# Reading an Interface: A Minibinder Against ECHDC3

The target was enoyl-CoA hydratase domain-containing protein 3, a mitochondrial protein, and the binder was a 71-residue minibinder. Every structure and every ranking below was computed; no binding was measured.

Target sequence: MHRDDAGDTSRSSTGHCLGAGCGTRAGCQLVAACDLAVASSTARFGTPGVKIGLFCSTPMVALSRAIGRKRVLRMLLTGEMIDAVTAETWGLINLVAEPQTLTEVTRSLAETVAGASALTLATGKEAFYRQIELSEDEAYRQMQETMAVNATTYDAQEGITAFLAKRPPVWQHR

Starting binder sequence: MKLTKESVERFIRERLGREDAPLEVEEEDGQIIIIKKNPKPGDLRSIALFYEEGFEVDEEEFERLLRVLAR

This is the structural model for those sequences.
């Protein structure tokens, strides 16, 4: 049964921990599944299901792909929270900012990403999430093809031309 | 303004003028989580950021951030 529960944190559609009322499990899943994450220095992250006899099985899928096995298992087996600095150190999030600067820090990161070719980024992100599930040999085989195709796009040629001419590139997303 | 799920959703609708902006707002464990979504259904989210619920933000700065994220 497919049911779209997006936005309802009290009945989160993201995991087996929905019935436990544990909101931090959904947050960990969301942050681990995003491309990037920036958090306030006051943020905390956890998978506390075991404290009520449940295991956070759905959040572990994204978590184990974002951070190392022992770090994920520490969170899952103990149910203990980690702070923002620990999450950054472990690779769950990219940046920690003070609450007062969080907006500017995030905007700066977003502007950097938005300054690249949208075609290049879309192609690259699709390729990244595809190759990470392949065997290493197959991943290299497919990514060599992806790289060759990317190199033929207008934006790749414009990027090189603009660099050599010491001017900003003008993307056309093709 | 003070950040709640409702206030951020209203801010997106009224200030950005788009109810269909590619932004999702979640509230969990006293945190407001704002997620930039890719425009295609089912794509991974681009950027997540976490504020404490009730934290007061400067509206002009917040609007500039959301407009970049919604691009």
């Amino acid at each position: 049964m497919h049911r779209d529960d997006a936005g309802d944190t009290s009945r989160s559609s993201t995991g087996h921990c929905l019935g436990a009322g544990c909101g931090t499990r959904a947050g960990c899943q969301l942050v681990a599944a995003c491309d990037l994450a920036v958090a306030s220095s006051t943020a905390r992250f956890g998978t506390p299901g075991v404290k009520i006899g449940l295991f956070c099985s759905t959040p572990m899928v994204a978590l184990s792909r974002a951070i190392g096995r022992k770090r994920v298992l520490r969170m899952l087996l103990t149910g203990e929270m980690i702070d923002a600095v620990t999450a950054e150190t472990w690779g769950l999030i990219n940046l920690v900012a003070e609450p007062q600067t969080l907006t500017e820090v995030t905007r700066s990161l977003a502007e950097t990403v938005a300054g690249a070719s949208a075609l290049t980024l879309a192609t690259g992100k699709e390729a990244f999430y595809r190759q990470i599930e392949l065997s290493e040999d197959e991943a290299y085989r497919q990514m060599q093809e992806t790289m060759a195709v990317n190199a033929t796009t207008y934006d790749a040629q414009e990027g090189i031309t603009a660099f050599l001419a010491k001017r900003p590139p003008v993307w056309q997303h093709r | 303004m003070k950040l709640t799920k409702e206030s951020v959703e209203r801010f997106i609708r009224e200030r950005l003028g788009r109810e269909d902006a590619p932004l999702e707002v979640e509230e969990e464990d006293g945190q407001i989580i704002i997620i930039k979504k890719n425009p295609k259904p089912g794509d991974l989210r681009s950027i997540a950021l976490f504020y404490e619920e009730g934290f007061e933000v400067d509206e002009e700065e917040f609007e500039r951030l959301l407009r970049v994220l919604a691009r």

The site on the target combined an exposed strand, Leu36 to Ser40, with nearby helices and loops. Much of it was oily (Leu30, Val31, Leu102, Ala110), but charged residues such as Arg25, Arg107, Glu111 and Lys125 lay around it. In the starting model, the binder's strand 4 ran alongside the target strand, joined to it by backbone hydrogen bonds, while helix 2 lay against the target's helices. In each step, two mutations were made together in the parent, the best design so far.

## 1. E24G and S46K

The first step combined E24G, in strand 2, with S46K, at the start of strand 4. The double mutant ranked worse, so the starting design remained the parent. Glu24 had made no lasting contact with the target, whereas Ser46 had paired backbone to backbone with target Leu36. The model could not place the new side chains reliably. Lysine's extra length and charge may have suited this spot poorly, but the pair cannot be separated.

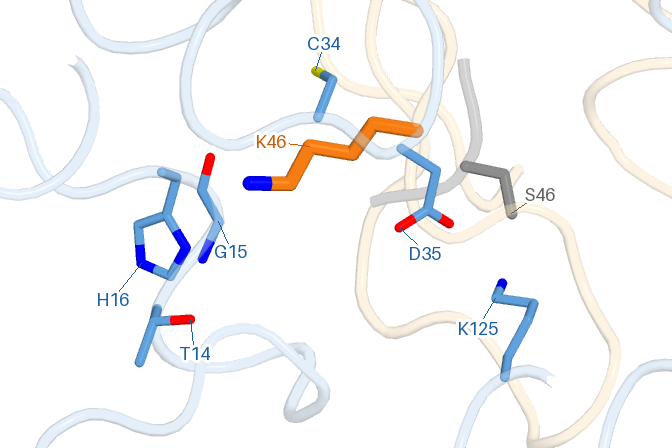
Close-up of S46K, with the old side chain in gray, the new one in orange and target residues, including Cys34, Asp35 and Lys125, in blue. In every panel, a dashed line is a polar contact in that particular model; the discussion ignores those that don't recur across predictions.

## 2. L49I and F50K

Two neighbors in strand 4 changed next: L49I and F50K. The modelled interface improved, and both mutations were carried forward. Ile49 kept Leu49's contact with target Thr106 and added Leu102. Phe50 had rested against target Val31, Ala39 and Phe45. Lys50 kept the last two, reached Ala26 and Ala43, and hydrogen-bonded to the backbone of Ala26. Lysine probably suited this spot because its long chain offers both oily contact and a polar end. The pose also shifted, costing binder Glu28 several hydrogen bonds.

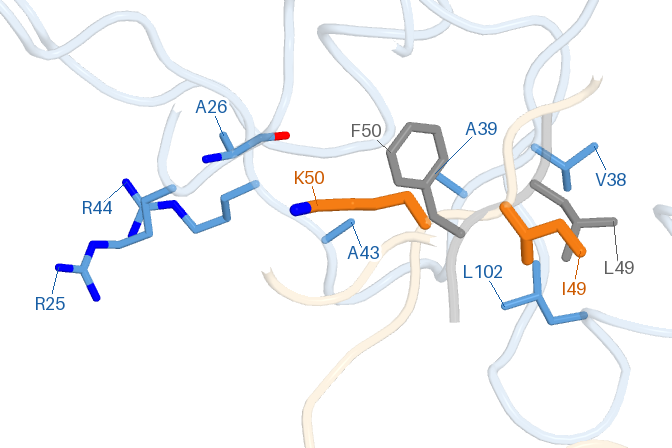
Close-up of F50K and L49I, with target residues Ala26, Ala39, Ala43 and Leu102 among those drawn.

## 3. L65Q and R71F

This step paired L65Q, in helix 2, with R71F, at the binder's C-terminal end. It was predicted to bind far worse, and the parent stayed as it was. Leu65 had sat against target Thr106 and Arg107, and Arg71 had hydrogen-bonded to the backbone of Ala114. Neither replacement could be placed with confidence. A likely reason is mismatched polarity: glutamine is less oily than leucine, and phenylalanine cannot replace arginine's hydrogen bond.

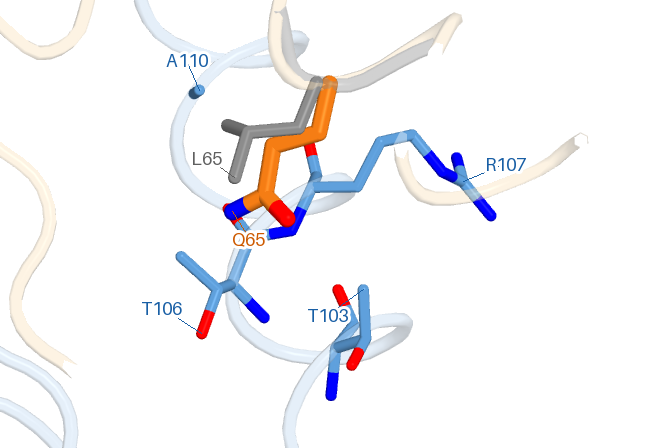
Close-up of L65Q laid onto the earlier design's pose, with target residues Thr103, Thr106, Arg107 and Ala110.

## 4. A48V and L65F

A48V, in the middle of strand 4, was tried with L65F, in helix 2. Predicted binding was greatly diminished, and the parent was kept. Ala48 had nestled against target Val31, Cys34 and Ala37 while its backbone paired with Leu36 and Val38; Leu65 had touched Thr106 and Arg107. No dependable placement emerged for either new residue. Both were larger than the originals, so crowding is a reasonable guess.

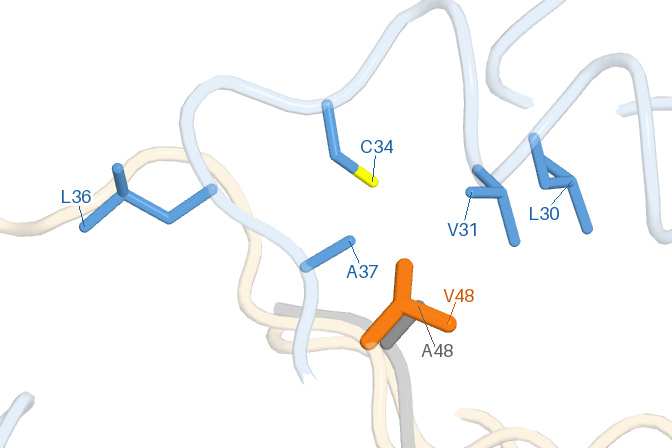
Close-up of A48V, with target residues Leu30, Val31, Cys34, Leu36 and Ala37.

## 5. E52Y and L69F

Here E52Y, at the end of strand 4, accompanied L69F, in helix 2. The result ranked far worse, leaving the parent unchanged. Glu52 had hydrogen-bonded to target Ser40 and Thr42 and lain against Pro99, while Leu69 had only grazed Ala110. The variant's interface could not be modelled reliably. Replacing a charged side chain with a bulky aromatic one may have cost the polar contacts, although L69F could also have contributed.

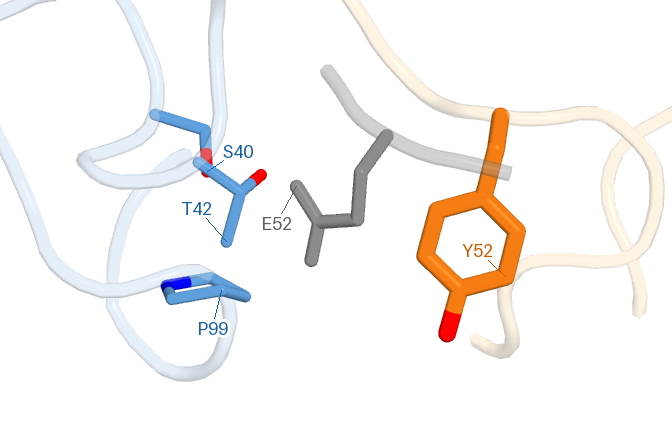
Close-up of E52Y, with target residues Ser40, Thr42 and Pro99.

## 6. I33V and L44P

I33V, in strand 3, came with L44P, in the loop before strand 4. The ranking was essentially unchanged, so neither mutation was adopted. Ile33 had covered target Leu30 and Cys34, but Val33 made only light contact with Gly27. Leu44 had touched Asp35, Leu36 and Ala110; Pro44 only brushed Lys125. Contacts gained elsewhere may have offset these losses: in the shifted pose, binder Glu26 met Leu30, Ile35 met Cys34, and Glu28 hydrogen-bonded to the backbone of Gly27.

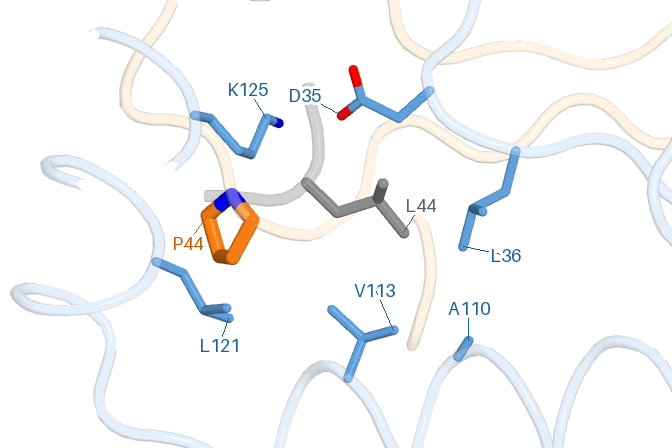
Close-up of L44P, with target residues Asp35, Leu36, Ala110 and Lys125 among those drawn.

## 7. F55Q and V57I

Both mutations, F55Q and V57I, fell in strand 5. The pair was predicted to boost binding and became part of the parent. Phe55 had lain against target Pro99 and Leu102. Gln55 kept Pro99 and added a hydrogen bond to its backbone, a plausible benefit of a polar side chain here. Ile57 touched Thr103 more lightly than Val57 had. Elsewhere, Ser46 gained backbone pairing with Asp35, but Glu52 lost its hydrogen bond to Thr42.

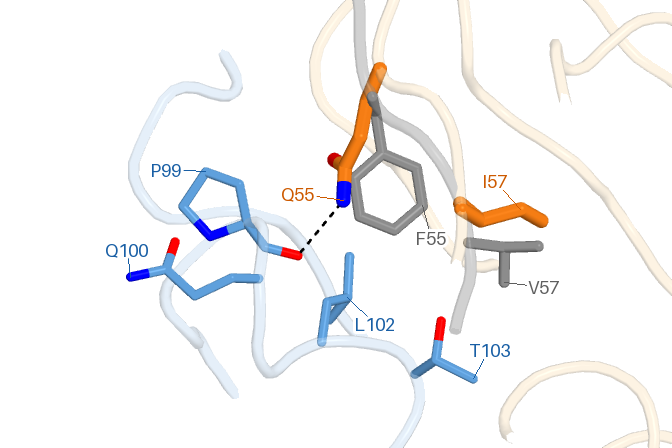
Close-up of F55Q and V57I, with target residues Pro99, Gln100, Leu102 and Thr103.

## 8. K50N and E61D

Two side chains were shortened: K50N in strand 4 and E61D in helix 2. The modelled interface deteriorated sharply, and the parent stood. Asn50 kept its backbone pairing with target Val38 and Ser40 and its contact with Ala39, but lost Ala43 and Phe45, probably because it was too short. Asp61 still met Thr103 and no longer sat close to the like-charged Glu104. Binder Ile33 also lost Leu30 and Cys34, so the decline cannot be assigned to one mutation.

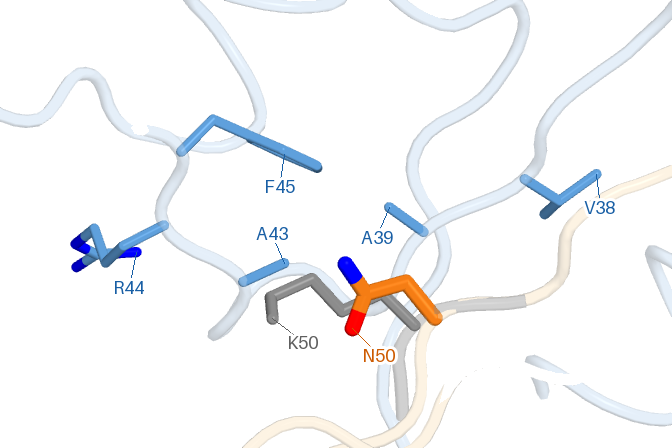
Close-up of K50N, with target residues Val38, Ala39, Ala43, Arg44 and Phe45.

## 9. R45Y and R64V

R45Y, in the loop before strand 4, was joined by R64V, in helix 2. This version ranked better and became the new parent. Arg45 had been near target Lys125, and Arg64 near Arg107, each a pairing of like charges. Tyr45 instead rested on Asp35 and Val113, though the backbone hydrogen bond from position 45 to Asp35 was lost; Val64 lay against Arg107. Relief from charge repulsion is a likely contributor, alongside a shift in pose.

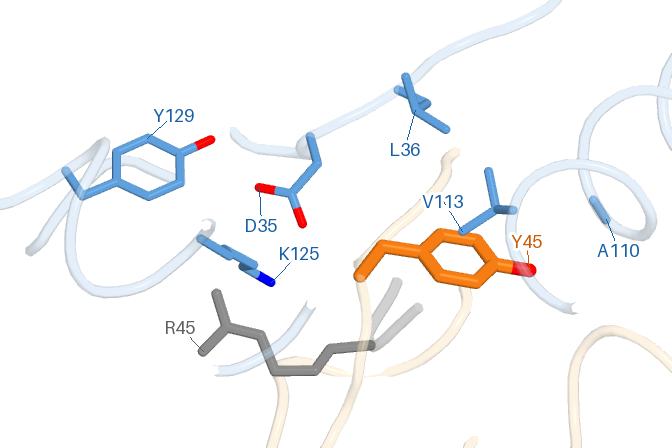
Close-up of R45Y, with target residues Asp35, Val113, Lys125 and Tyr129 among those drawn.

## 10. E24T and Q55G

E24T, in strand 2, was combined with Q55G, in strand 5. Binding was predicted to be far worse, and the parent was retained. Glu24 had made slight contact with target Ser10, which Thr24 did not keep. Gln55's hydrogen bond to the backbone of Pro99 and its contact with that residue both disappeared. Glycine has no side chain to supply them, which may explain much of the drop.

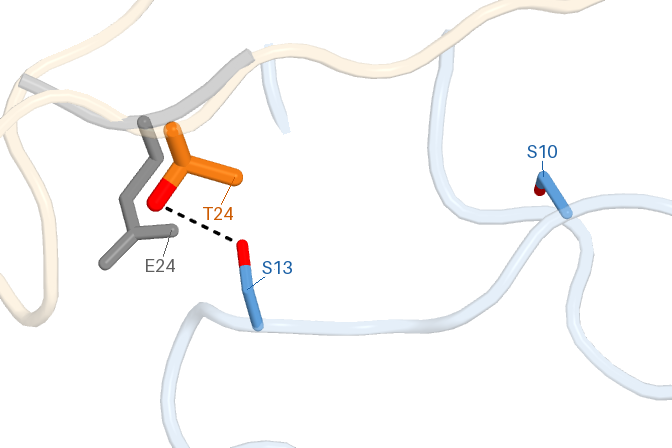
Close-up of E24T, with target residues Ser10 and Ser13.

## 11. E61M and F62W

Adjacent helix 2 positions changed in this step: E61M and F62W. The design fell far down the ranking, and neither mutation was kept. Yet local contact grew slightly: Met61 lightly touched target Thr103 and Glu104, where Glu61 had touched only Thr103, and Trp62 sat more firmly on Thr103 than Phe62 had. The pose shifted, but the contacts do not explain so large a loss.

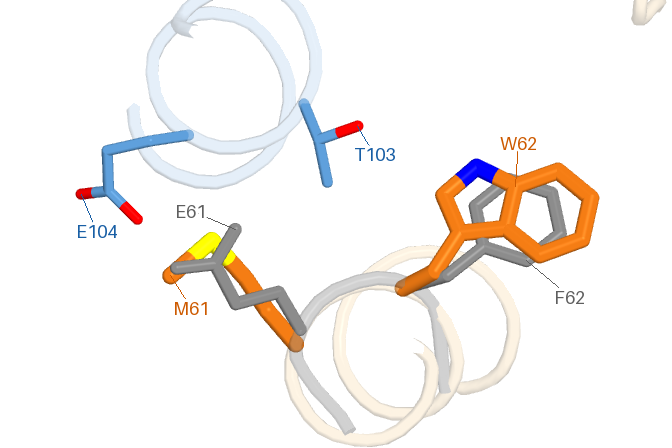
Close-up of E61M and F62W, with target residues Thr103 and Glu104.

## 12. E26W and P39D

E26W, in strand 2, was paired with P39D, in a loop. The modelled interface improved, and both mutations entered the parent. Glu26 had hydrogen-bonded to target Ser13; Trp26 covered Leu30 instead, a sensible match between a large aromatic and an oily residue. Position 39 had no lasting target contact before or after. Elsewhere, binder Asp29 formed a salt bridge with Arg25, so Trp26 cannot be given sole credit.

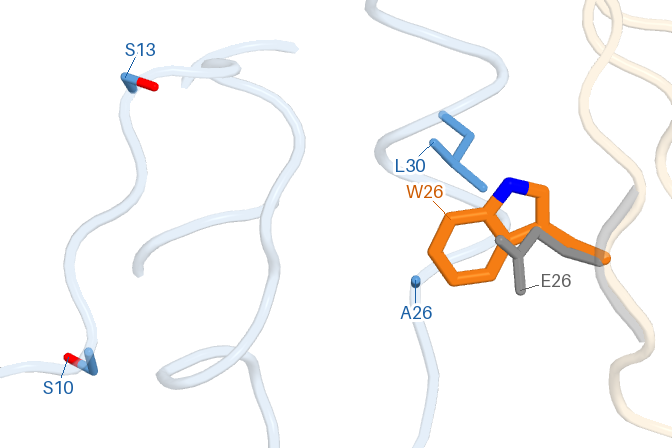
Close-up of E26W, with target residues Ser10, Ser13, Ala26 and Leu30.

## 13. L44N and E52D

L44N, in the loop, was tested with E52D, at the end of strand 4. The two designs ranked about level, so the parent was not replaced. Leu44 had touched target Ala118, while Asn44 met Leu121 and Ala122. Asp52 preserved Glu52's hydrogen bond to Thr42, plausibly because it kept the same charge. One set of modest contacts had largely replaced another.

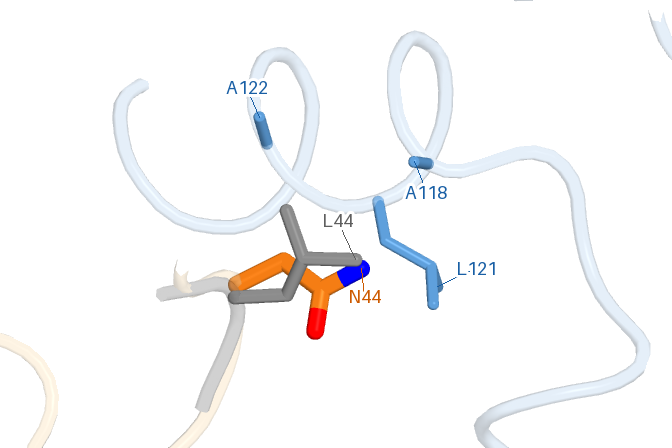
Close-up of L44N, with target residues Ala118, Leu121 and Ala122.

## 14. E24D and F62Y

Two conservative changes followed: E24D, in strand 2, and F62Y, in helix 2. The pair was nevertheless predicted to bind far worse, and the parent remained. Position 24 lacked a lasting target contact in either version, and Tyr62 touched Thr103 as lightly as Phe62 had. Binder Glu61 even gained contact with Thr103. Nothing in these contacts accounts for the decline.

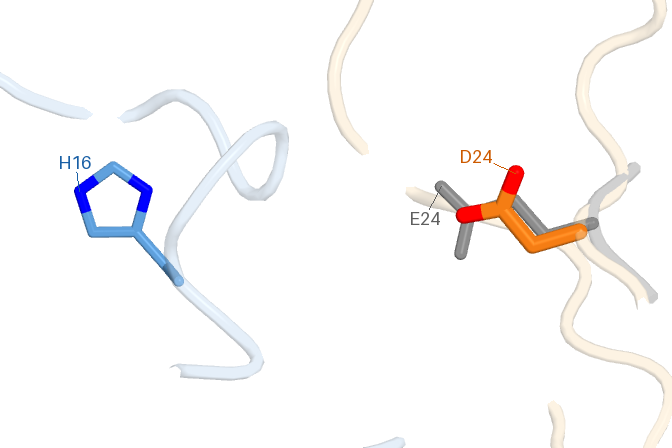
Close-up of E24D, with target residue His16.

## 15. D29N and K50P

D29N, in a loop, was combined with K50P, in strand 4. The predicted ranking barely moved, and the parent was kept. Asn29 lost Asp29's salt bridge with target Arg25, as expected for a neutral side chain. Pro50 kept Ala39, Phe45 and the backbone pairing with Ser40, but lost pairing with Val38, contact with Ala43 and a hydrogen bond to the backbone of Arg44. The contacts alone would have suggested a poorer result.

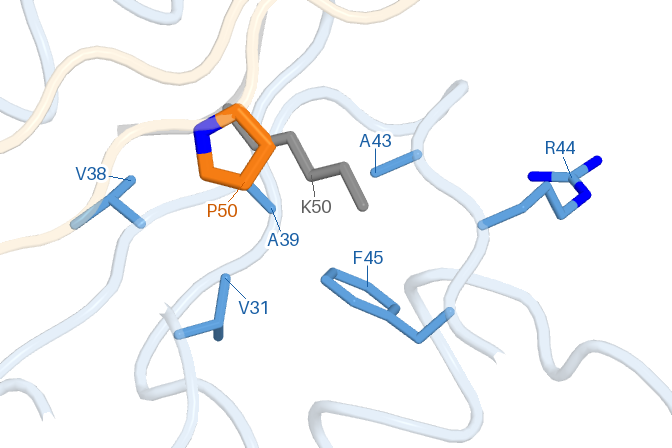
Close-up of K50P, with target residues Val38, Ala39, Ala43, Arg44 and Phe45 among those drawn.

## The best design

The best design was the parent left by E26W and P39D. It also carried L49I, F50K, F55Q, V57I, R45Y and R64V, and ranked far better than the start.

Final binder sequence: MKLTKESVERFIRERLGREDAPLEVWEEDGQIIIIKKNDKPGDLYSIAIKYEEGQEIDEEEFEVLLRVLAR

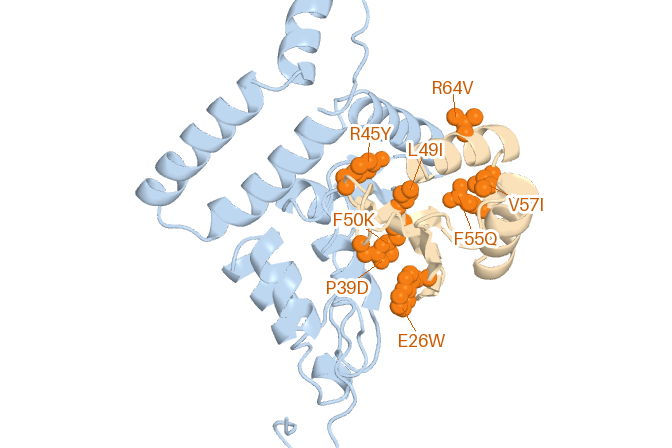
The whole final complex, with the target in pale blue, the binder in pale orange and side chains that differ from the start shown as orange spheres.

## What this target wants from a binder

The predictions favored a strand laid along target residues 35 to 40, with binder residues 46 to 50 supplying backbone pairing. Within it, small Ala48 fitted against Val31 and Cys34, and Ile49 suited Leu102 and Thr106. Lys50 combined oily and polar contact; asparagine appeared in a much poorer pair, yet proline in a neutral one, so lysine was favored but not shown to be essential.

Around the strand, the predictions favored an aromatic residue at 26 over Leu30, a side chain at 55 able to hydrogen-bond to the backbone of Pro99, and an acid at 52 near Thr42. Leu65 was best left alone: glutamine and phenylalanine both appeared in much poorer pairs. Near Lys125 and Arg107, uncharged Tyr45 and Val64 were preferable to arginine. Position 44 looked tolerant.

Changes at 24, 61 and 62 always accompanied a decline, despite slight contact there, and are best avoided without a clear reason. Because mutations came in pairs, these lessons remain provisional until each is tested alone.